Minibinder variants against outer membrane lipoprotein Blc

Target, outer membrane lipoprotein Blc: MTSLVSRLGRMAFAILPLAACSATAPTVPRASHVDMARYMGDWYVIASIPSRFEKGATNAIESYRMAPDGTVETTFRYRKDNASGALKTMHATGFAHPETRNAVWGMQFIWPIKAQYVIAWIDPEYRFVIVARDKRDYVWVMARTPTVSDADYKALAARVVEMGYDSQALKRVPQQWPEPKAE

Starting binder: QEIDMEKAYDEFERLWKQSAKKNGISPKRPGFTPEEFKKILEDLVAQGMSKESIKPVLHALGQ

Computed backbone of the complex, before any changes:
Amino acid sequence: MTSLVSRLGRMAFAILPLAACSATAPTVPRASHVDMARYMGDWYVIASIPSRFEKGATNAIESYRMAPDGTVETTFRYRKDNASGALKTMHATGFAHPETRNAVWGMQFIWPIKAQYVIAWIDPEYRFVIVARDKRDYVWVMARTPTVSDADYKALAARVVEMGYDSQALKRVPQQWPEPKAE
Amino acid sequence: QEIDMEKAYDEFERLWKQSAKKNGISPKRPGFTPEEFKKILEDLVAQGMSKESIKPVLHALGQ
């Protein structure tokens, strides 16, 4: 004996798409395709929700180079607290996943621990990128130049919020170039 | 309460490598299971690394 209410209840699940505008999706967006050769080189970190290791970073740059084995040699450098601060450098190996058309990588600092690395959006001219995580614990807004216009920054920050991040947690990363000379 | 992240990271990396080697986990072995991950973390604690130091390092490593 199947009630009419039971059948109508199953059809009501179609309303869920309307509520998506107010709810955080389980994953962040993925760029549809990432050209690895165009992605390589230096990216200035313009703003981030940083890990505790990166707290207080100034002049942060992520640098990527394809290794002969098809992995990505990754170098992250920054000055602690200000442009004259201690230089910090971290190295990692990136493993881009071809089945995601290179939008999702595993980032390995200590073998075999891989952190999810999602290229959630990339500018069509590869001038800007937002790297995110499905956990929404960290995000990096990066550019090919150490500065971006106020209009570009506003648009980038709005994309981060649209991905489900807290706007109050996103912090500008100071970029002051050239760096003061060491004594 | 505040930890030295550089020292915690270096200690974590050293102990992690020792435990992985002891448990026969290497770059050439396919797969790495959540159970193996948990066992290695338990080894770090057993070797004297505090959970207070382990947690922030794991968070920085995206875990």

All structures and binding effects here are model predictions, and experiments might show something different.

1. The first variant introduced M5E+A20Q+H59Y into the starting design. In binder helix 1, M5 lay against target R52 and F53, and A20 only grazed target W111; in helix 3, the backbone of H59 hydrogen-bonded to target Y138. The variant was a poorer predicted binder and was set aside. It could not be placed reliably on the target. Putting a charge beside target F53 may have been costly, but the three effects could not be separated.

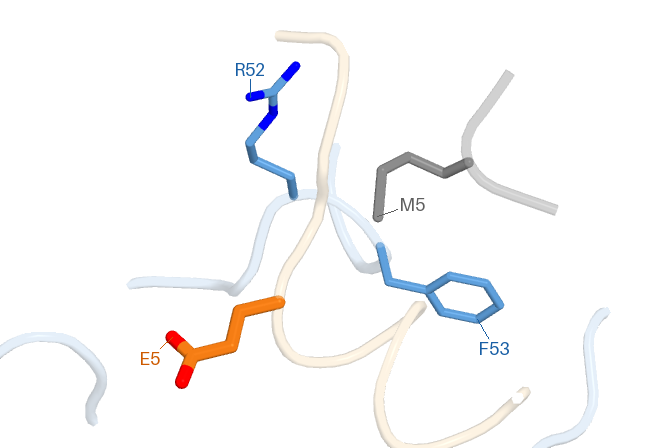
Binder mutation M5E near target R52 and F53, overlaid on the earlier design's pose, with the old side chain gray, the new one orange and target residues blue. Throughout, dashed lines are the polar contacts of just the one model drawn; some don't hold up in repeat predictions, and the text doesn't count them.

2. Y9W+F32Y+G62W changed binder Y9, which rested on target M90 and I110 from helix 1, and two loop residues: F32, which touched target P112, and G62, whose backbone hydrogen-bonded to target R133. Together these mutations were predicted to be damaging, and they were dropped. No dependable complex emerged. Each added bulk, so crowding was plausible, though no single mutation could be blamed.

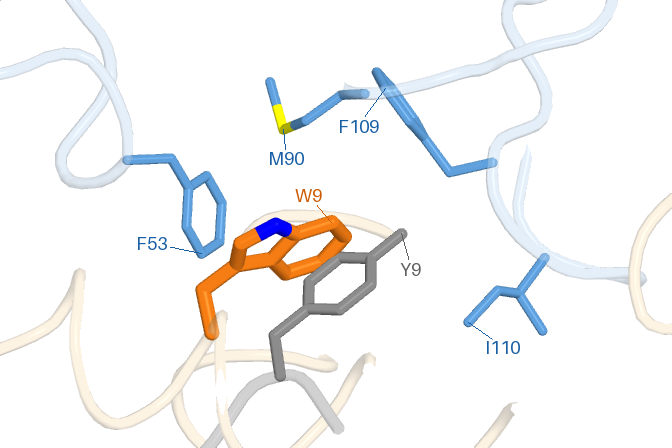
Binder mutation Y9W with target F53, M90, F109 and I110.

3. S26A removed the hydroxyl from a binder loop residue that had only marginal contact with target W111. The result was a poorer predicted binder than the starting design, and its position on the target was uncertain. The old contact did not explain this, although serine may have helped to shape the loop.

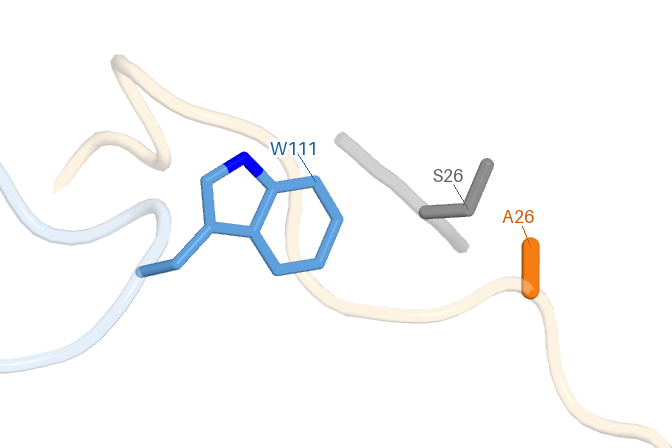
Binder mutation S26A near target W111, overlaid on the earlier design's pose.

4. W16M replaced a tryptophan in binder helix 1 that lay against target I110, P112 and I113 and hydrogen-bonded to the backbone of target W111. This was predicted to be damaging, so W16 stayed. The model gave no trustworthy bound arrangement. Methionine is hydrophobic but has neither the broad ring nor its NH donor, and either loss could have mattered.

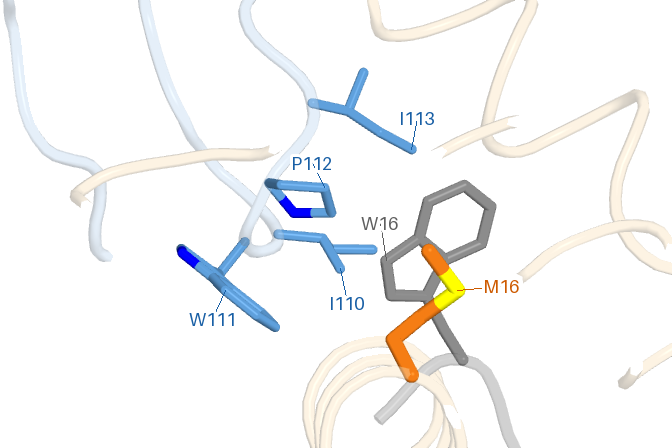
Binder mutation W16M with target I110, W111, P112 and I113.

5. In binder helix 3, L61I altered a leucine nestled against target F109, I110 and I113. The mutation was predicted to be tolerated, with no clear gain, and was not kept. I61 retained those neighbours and also reached target F53, while the backbones of binder G62 and Q63 lost their hydrogen bonds to target R133 and K135, respectively. The hydrophobic patch apparently accepted either isomer, with gains and losses perhaps cancelling.

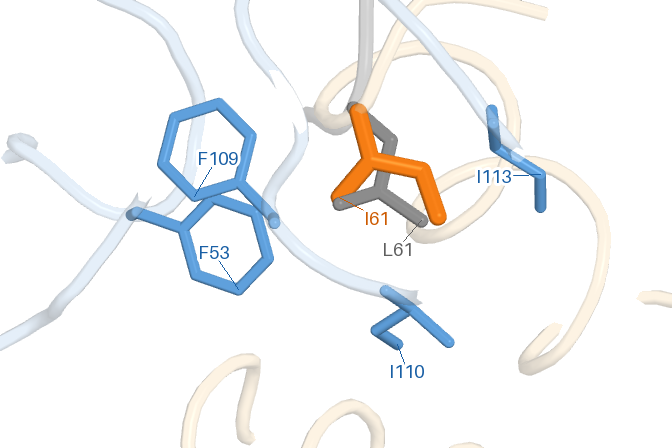
Binder mutation L61I among target F53, F109, I110 and I113.

6. E6Y+S26V+P27M involved binder helix 1, where E6 formed a salt bridge with target K88, and the following loop, where S26 brushed target W111 and P27 rested on it. Compared with the starting design, this was a poorer predicted binder and went no further. Its contacts could not be assigned with confidence. Loss of the charge pair or a change in loop shape might have contributed.

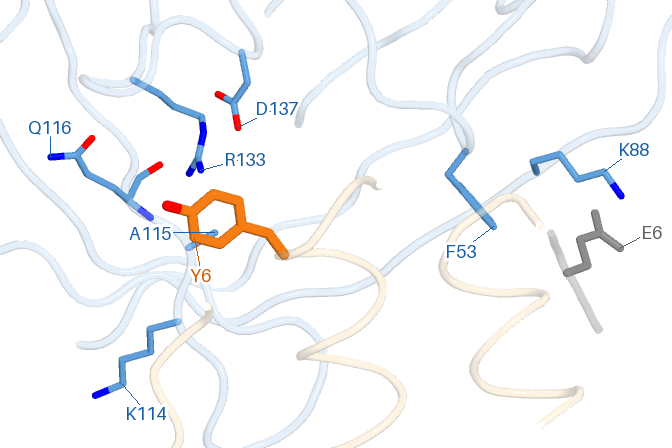
Binder mutation E6Y overlaid on the earlier design's pose, with target residues including F53, K88 and R133.

7. A20F+L61W+Q63V came next. Binder A20 had scarcely reached target W111, L61 had contacted target F109, I110 and I113, and the terminal Q63 had touched target I113 and hydrogen-bonded with target K114 and K135. The combination was predicted to be damaging and was discarded. No reliable binding geometry was found. Tryptophan may have been too large for a site that accepted leucine and isoleucine, but it was not tested alone.

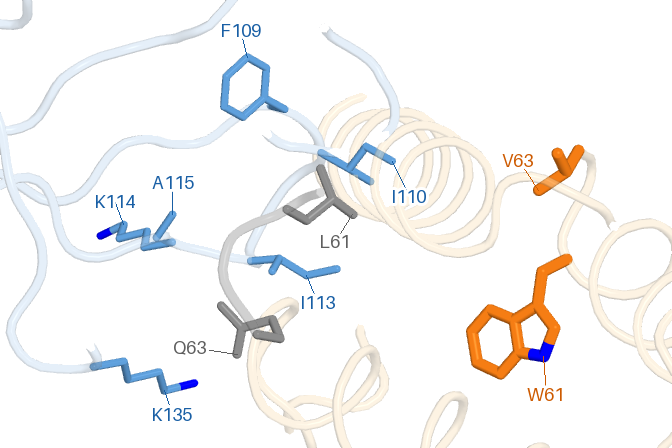
Binder mutations L61W and Q63V overlaid on the earlier design's pose, with target F109, I110, I113, K114, A115 and K135.

8. W16F put a smaller aromatic ring in place of the binder tryptophan that covered target I110, P112 and I113 and donated a hydrogen bond to the target W111 backbone. It gave a poorer predicted binder, and W16 was again retained. The complex was too uncertain to interpret. Taken with W16M, this suggested that hydrophobic or aromatic character alone was insufficient, and that the indole's size, its hydrogen bond or both were important.

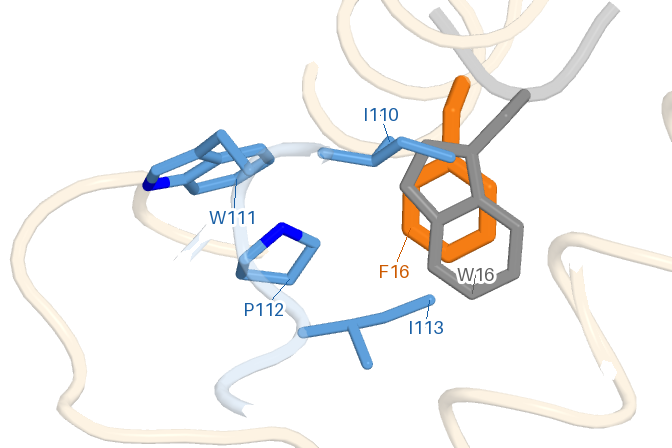
Binder mutation W16F beside target I110, W111, P112 and I113.

9. H59K changed the residue in binder helix 3 whose backbone hydrogen-bonded to target Y138. Lysine was predicted to be damaging here and was not adopted. The variant had no well-defined placement. A backbone bond need not depend on the side chain, so the old contact offered little explanation; a positive charge near target R133 and K135 was one possible cause.

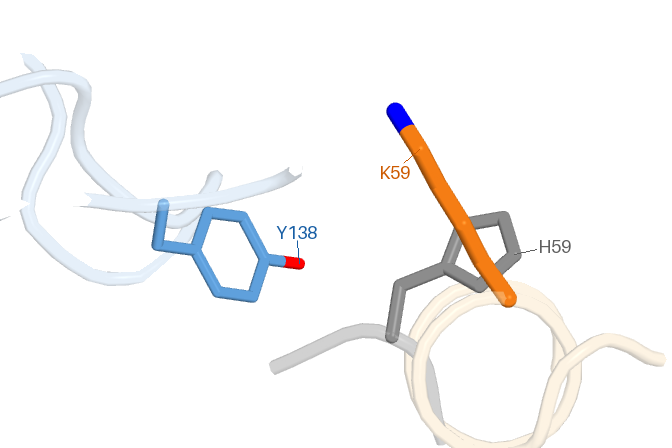
Binder mutation H59K near target Y138, overlaid on the earlier design's pose.

10. E6H replaced the glutamate in binder helix 1 that lay against target K88 and paired with its charge. Predicted binding was about the same, and the starting design remained the best design so far. H6 touched target F53, Y78 and K88 and hydrogen-bonded to Y78. These contacts may have offset the loss of the salt bridge and of hydrogen bonds from binder G62 and Q63 to target R133, K114 and K135.

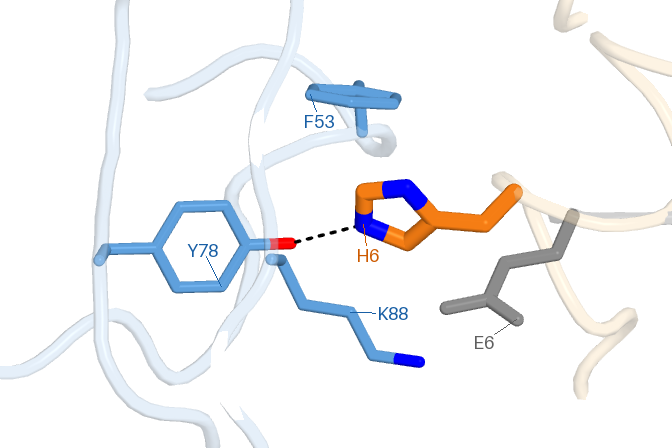
Binder mutation E6H with target F53, Y78 and K88.

11. A20L lengthened a side chain in binder helix 1 that had hardly reached target W111. This variant was a far better predicted binder and became the best design so far. L20 now pressed against target W111, as did binder F32, and the backbone of binder R29 hydrogen-bonded to the same residue. Binder L61 also gained contact with target F53. Meanwhile, binder F37 lost contact with target I113, and binder G62 and Q63 lost hydrogen bonds to target R133 and K114. Leucine probably helped complete a hydrophobic pocket around the target tryptophan, outweighing those losses.

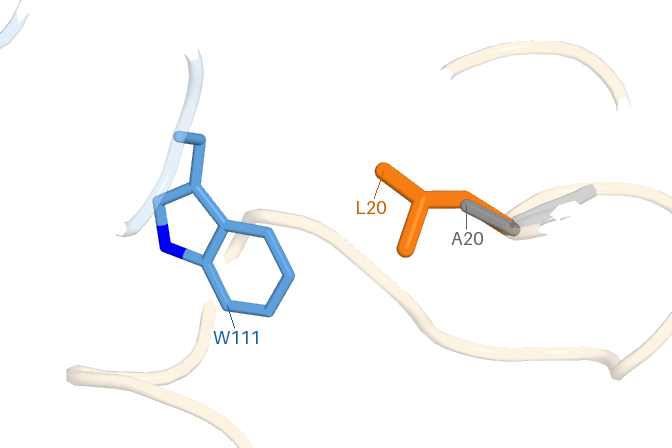
Binder mutation A20L beside target W111, with the old binder overlaid on the new pose.

12. On the A20L design, F32L changed a binder loop residue that touched target W111 and P112. The mutation was predicted to be strongly advantageous and was carried forward. L32 kept both neighbours, binder R29 settled against target W111, and binder F37 in helix 2 regained contact with target I113. The smaller side chain may have let the surrounding binder residues fit more closely around this target loop.

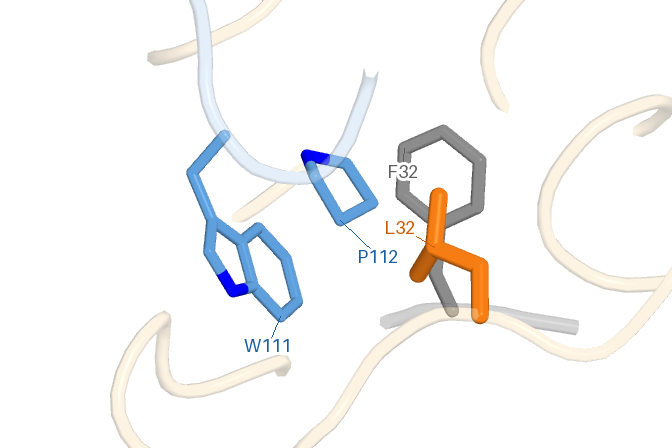
Binder mutation F32L with target W111 and P112.

13. M5F+S26D+A60F was added to A20L+F32L. Binder M5 had contacted target R52 and F53, S26 had skimmed target W111, and A60 in helix 3 had touched only target F53. A better predicted binder resulted, and all three mutations were kept. F5 held the same partners and D26 remained peripheral, while F60 spread across target S51, F53, M90 and F109. The backbones of binder H59 and F60 hydrogen-bonded to target R133, and H59 also bonded to target D137. Binder E6 gained contact with target F53, whereas binder Y9 lost target M90. Fuller coverage of this largely hydrophobic patch by F60 was a plausible explanation, but no variant isolated it.

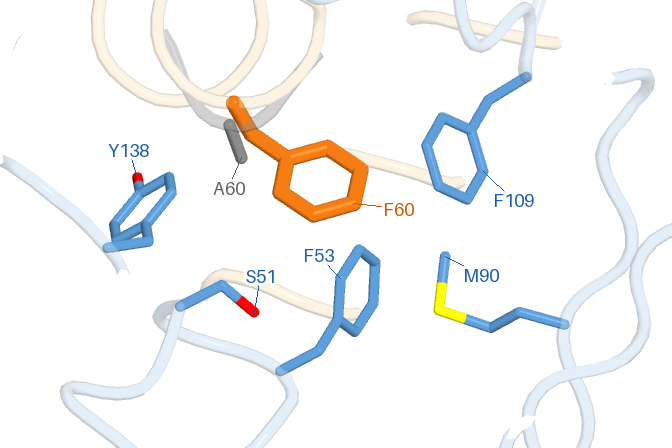
Binder mutation A60F among target S51, F53, M90, F109 and Y138.

14. R29Y was made on this five-mutation design, in which binder loop residue R29 lay along target W111 and hydrogen-bonded to it through the binder backbone. The exchange was predicted to be damaging, so arginine stayed. Y29 made no persistent contact with the target, and binder F60 lost its backbone hydrogen bond to target R133. Arginine's long, flexible chain probably followed the tryptophan ring in a way that the stiffer tyrosine could not.

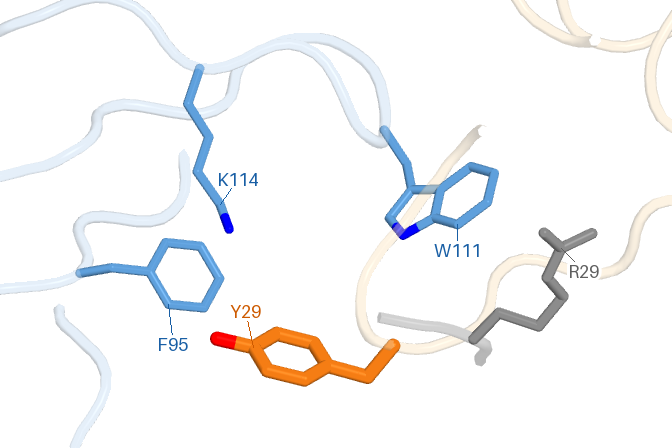
Binder mutation R29Y with target F95, W111 and K114.

15. F12E placed a carboxylate in binder helix 1, where phenylalanine had leaned on target I110 and I113. Against the best design so far, the variant was a far poorer predicted binder and was rejected. It yielded no credible bound structure. The two isoleucines offered nothing to compensate for burying a charge, which, with the loss of the ring, probably accounted for the large decline.

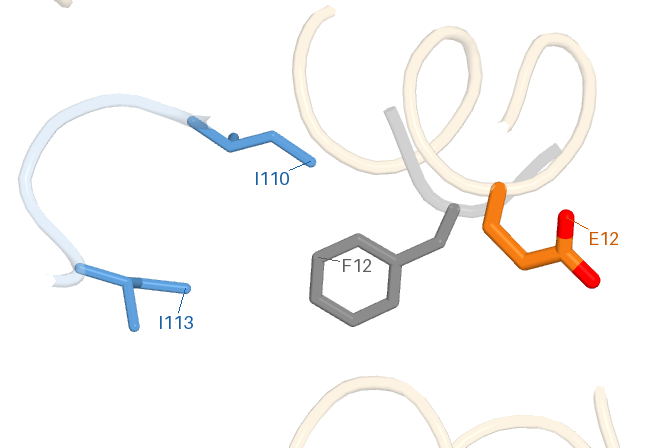
Binder mutation F12E near target I110 and I113, overlaid on the earlier design's pose.

16. L20F exchanged the binder leucine that sat against target W111 for an aromatic residue. It was predicted to be damaging, and L20 was retained. F20 still touched target W111, but binder R29 no longer lay against that ring. Position 20 seemed to favor an intermediate size, with alanine falling short and phenylalanine perhaps displacing a neighbour.

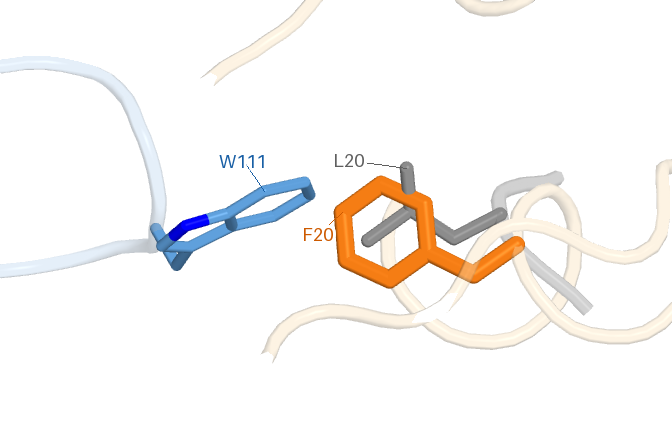
Binder mutation L20F beside target W111.

The best design overall carried M5F+A20L+S26D+F32L+A60F. It was a far better predicted binder than the starting design, and its interface was modelled with confidence.

Final binder: QEIDFEKAYDEFERLWKQSLKKNGIDPKRPGLTPEEFKKILEDLVAQGMSKESIKPVLHFLGQ

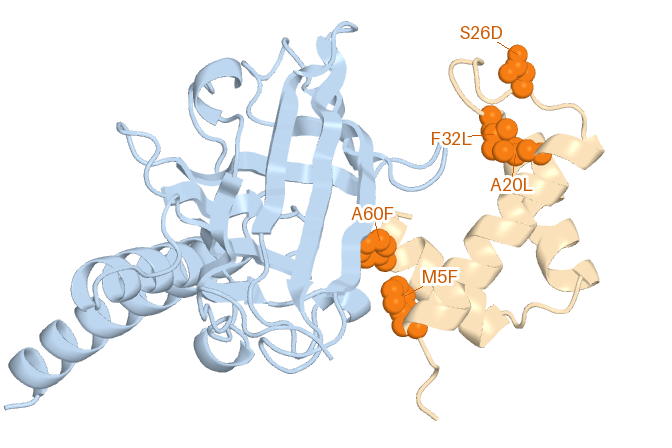
The whole final complex, with the target pale blue, the binder pale orange and side chains that differ from the start shown as orange spheres.

The predictions chiefly favored a binder that closely enclosed the hydrophobic target loop from F109 to I113. Around target W111, they preferred leucine at binder positions 20 and 32, with phenylalanine poorer at both, and arginine over tyrosine at 29. Against target I110 and I113, they favored binder F12 and W16, the latter also supplying a hydrogen bond to the target backbone. Leucine and isoleucine served about equally at binder position 61 in the starting design.

At the neighbouring patch formed by target R52, F53, M90 and F109, the predictions favored binder F5 and F60, although these were tested only together and with D26. Polar contacts bordered this surface in the final model: binder H59 hydrogen-bonded to target R133 and D137, and binder E6 paired with target K80 and K88, though histidine had been tolerated at position 6. The predictions argued against glutamate at binder position 12, smaller side chains at 16, alanine at 26 and lysine at 59. Overall, they favored hydrophobic side chains sized to fit the target loop while leaving room for their neighbours.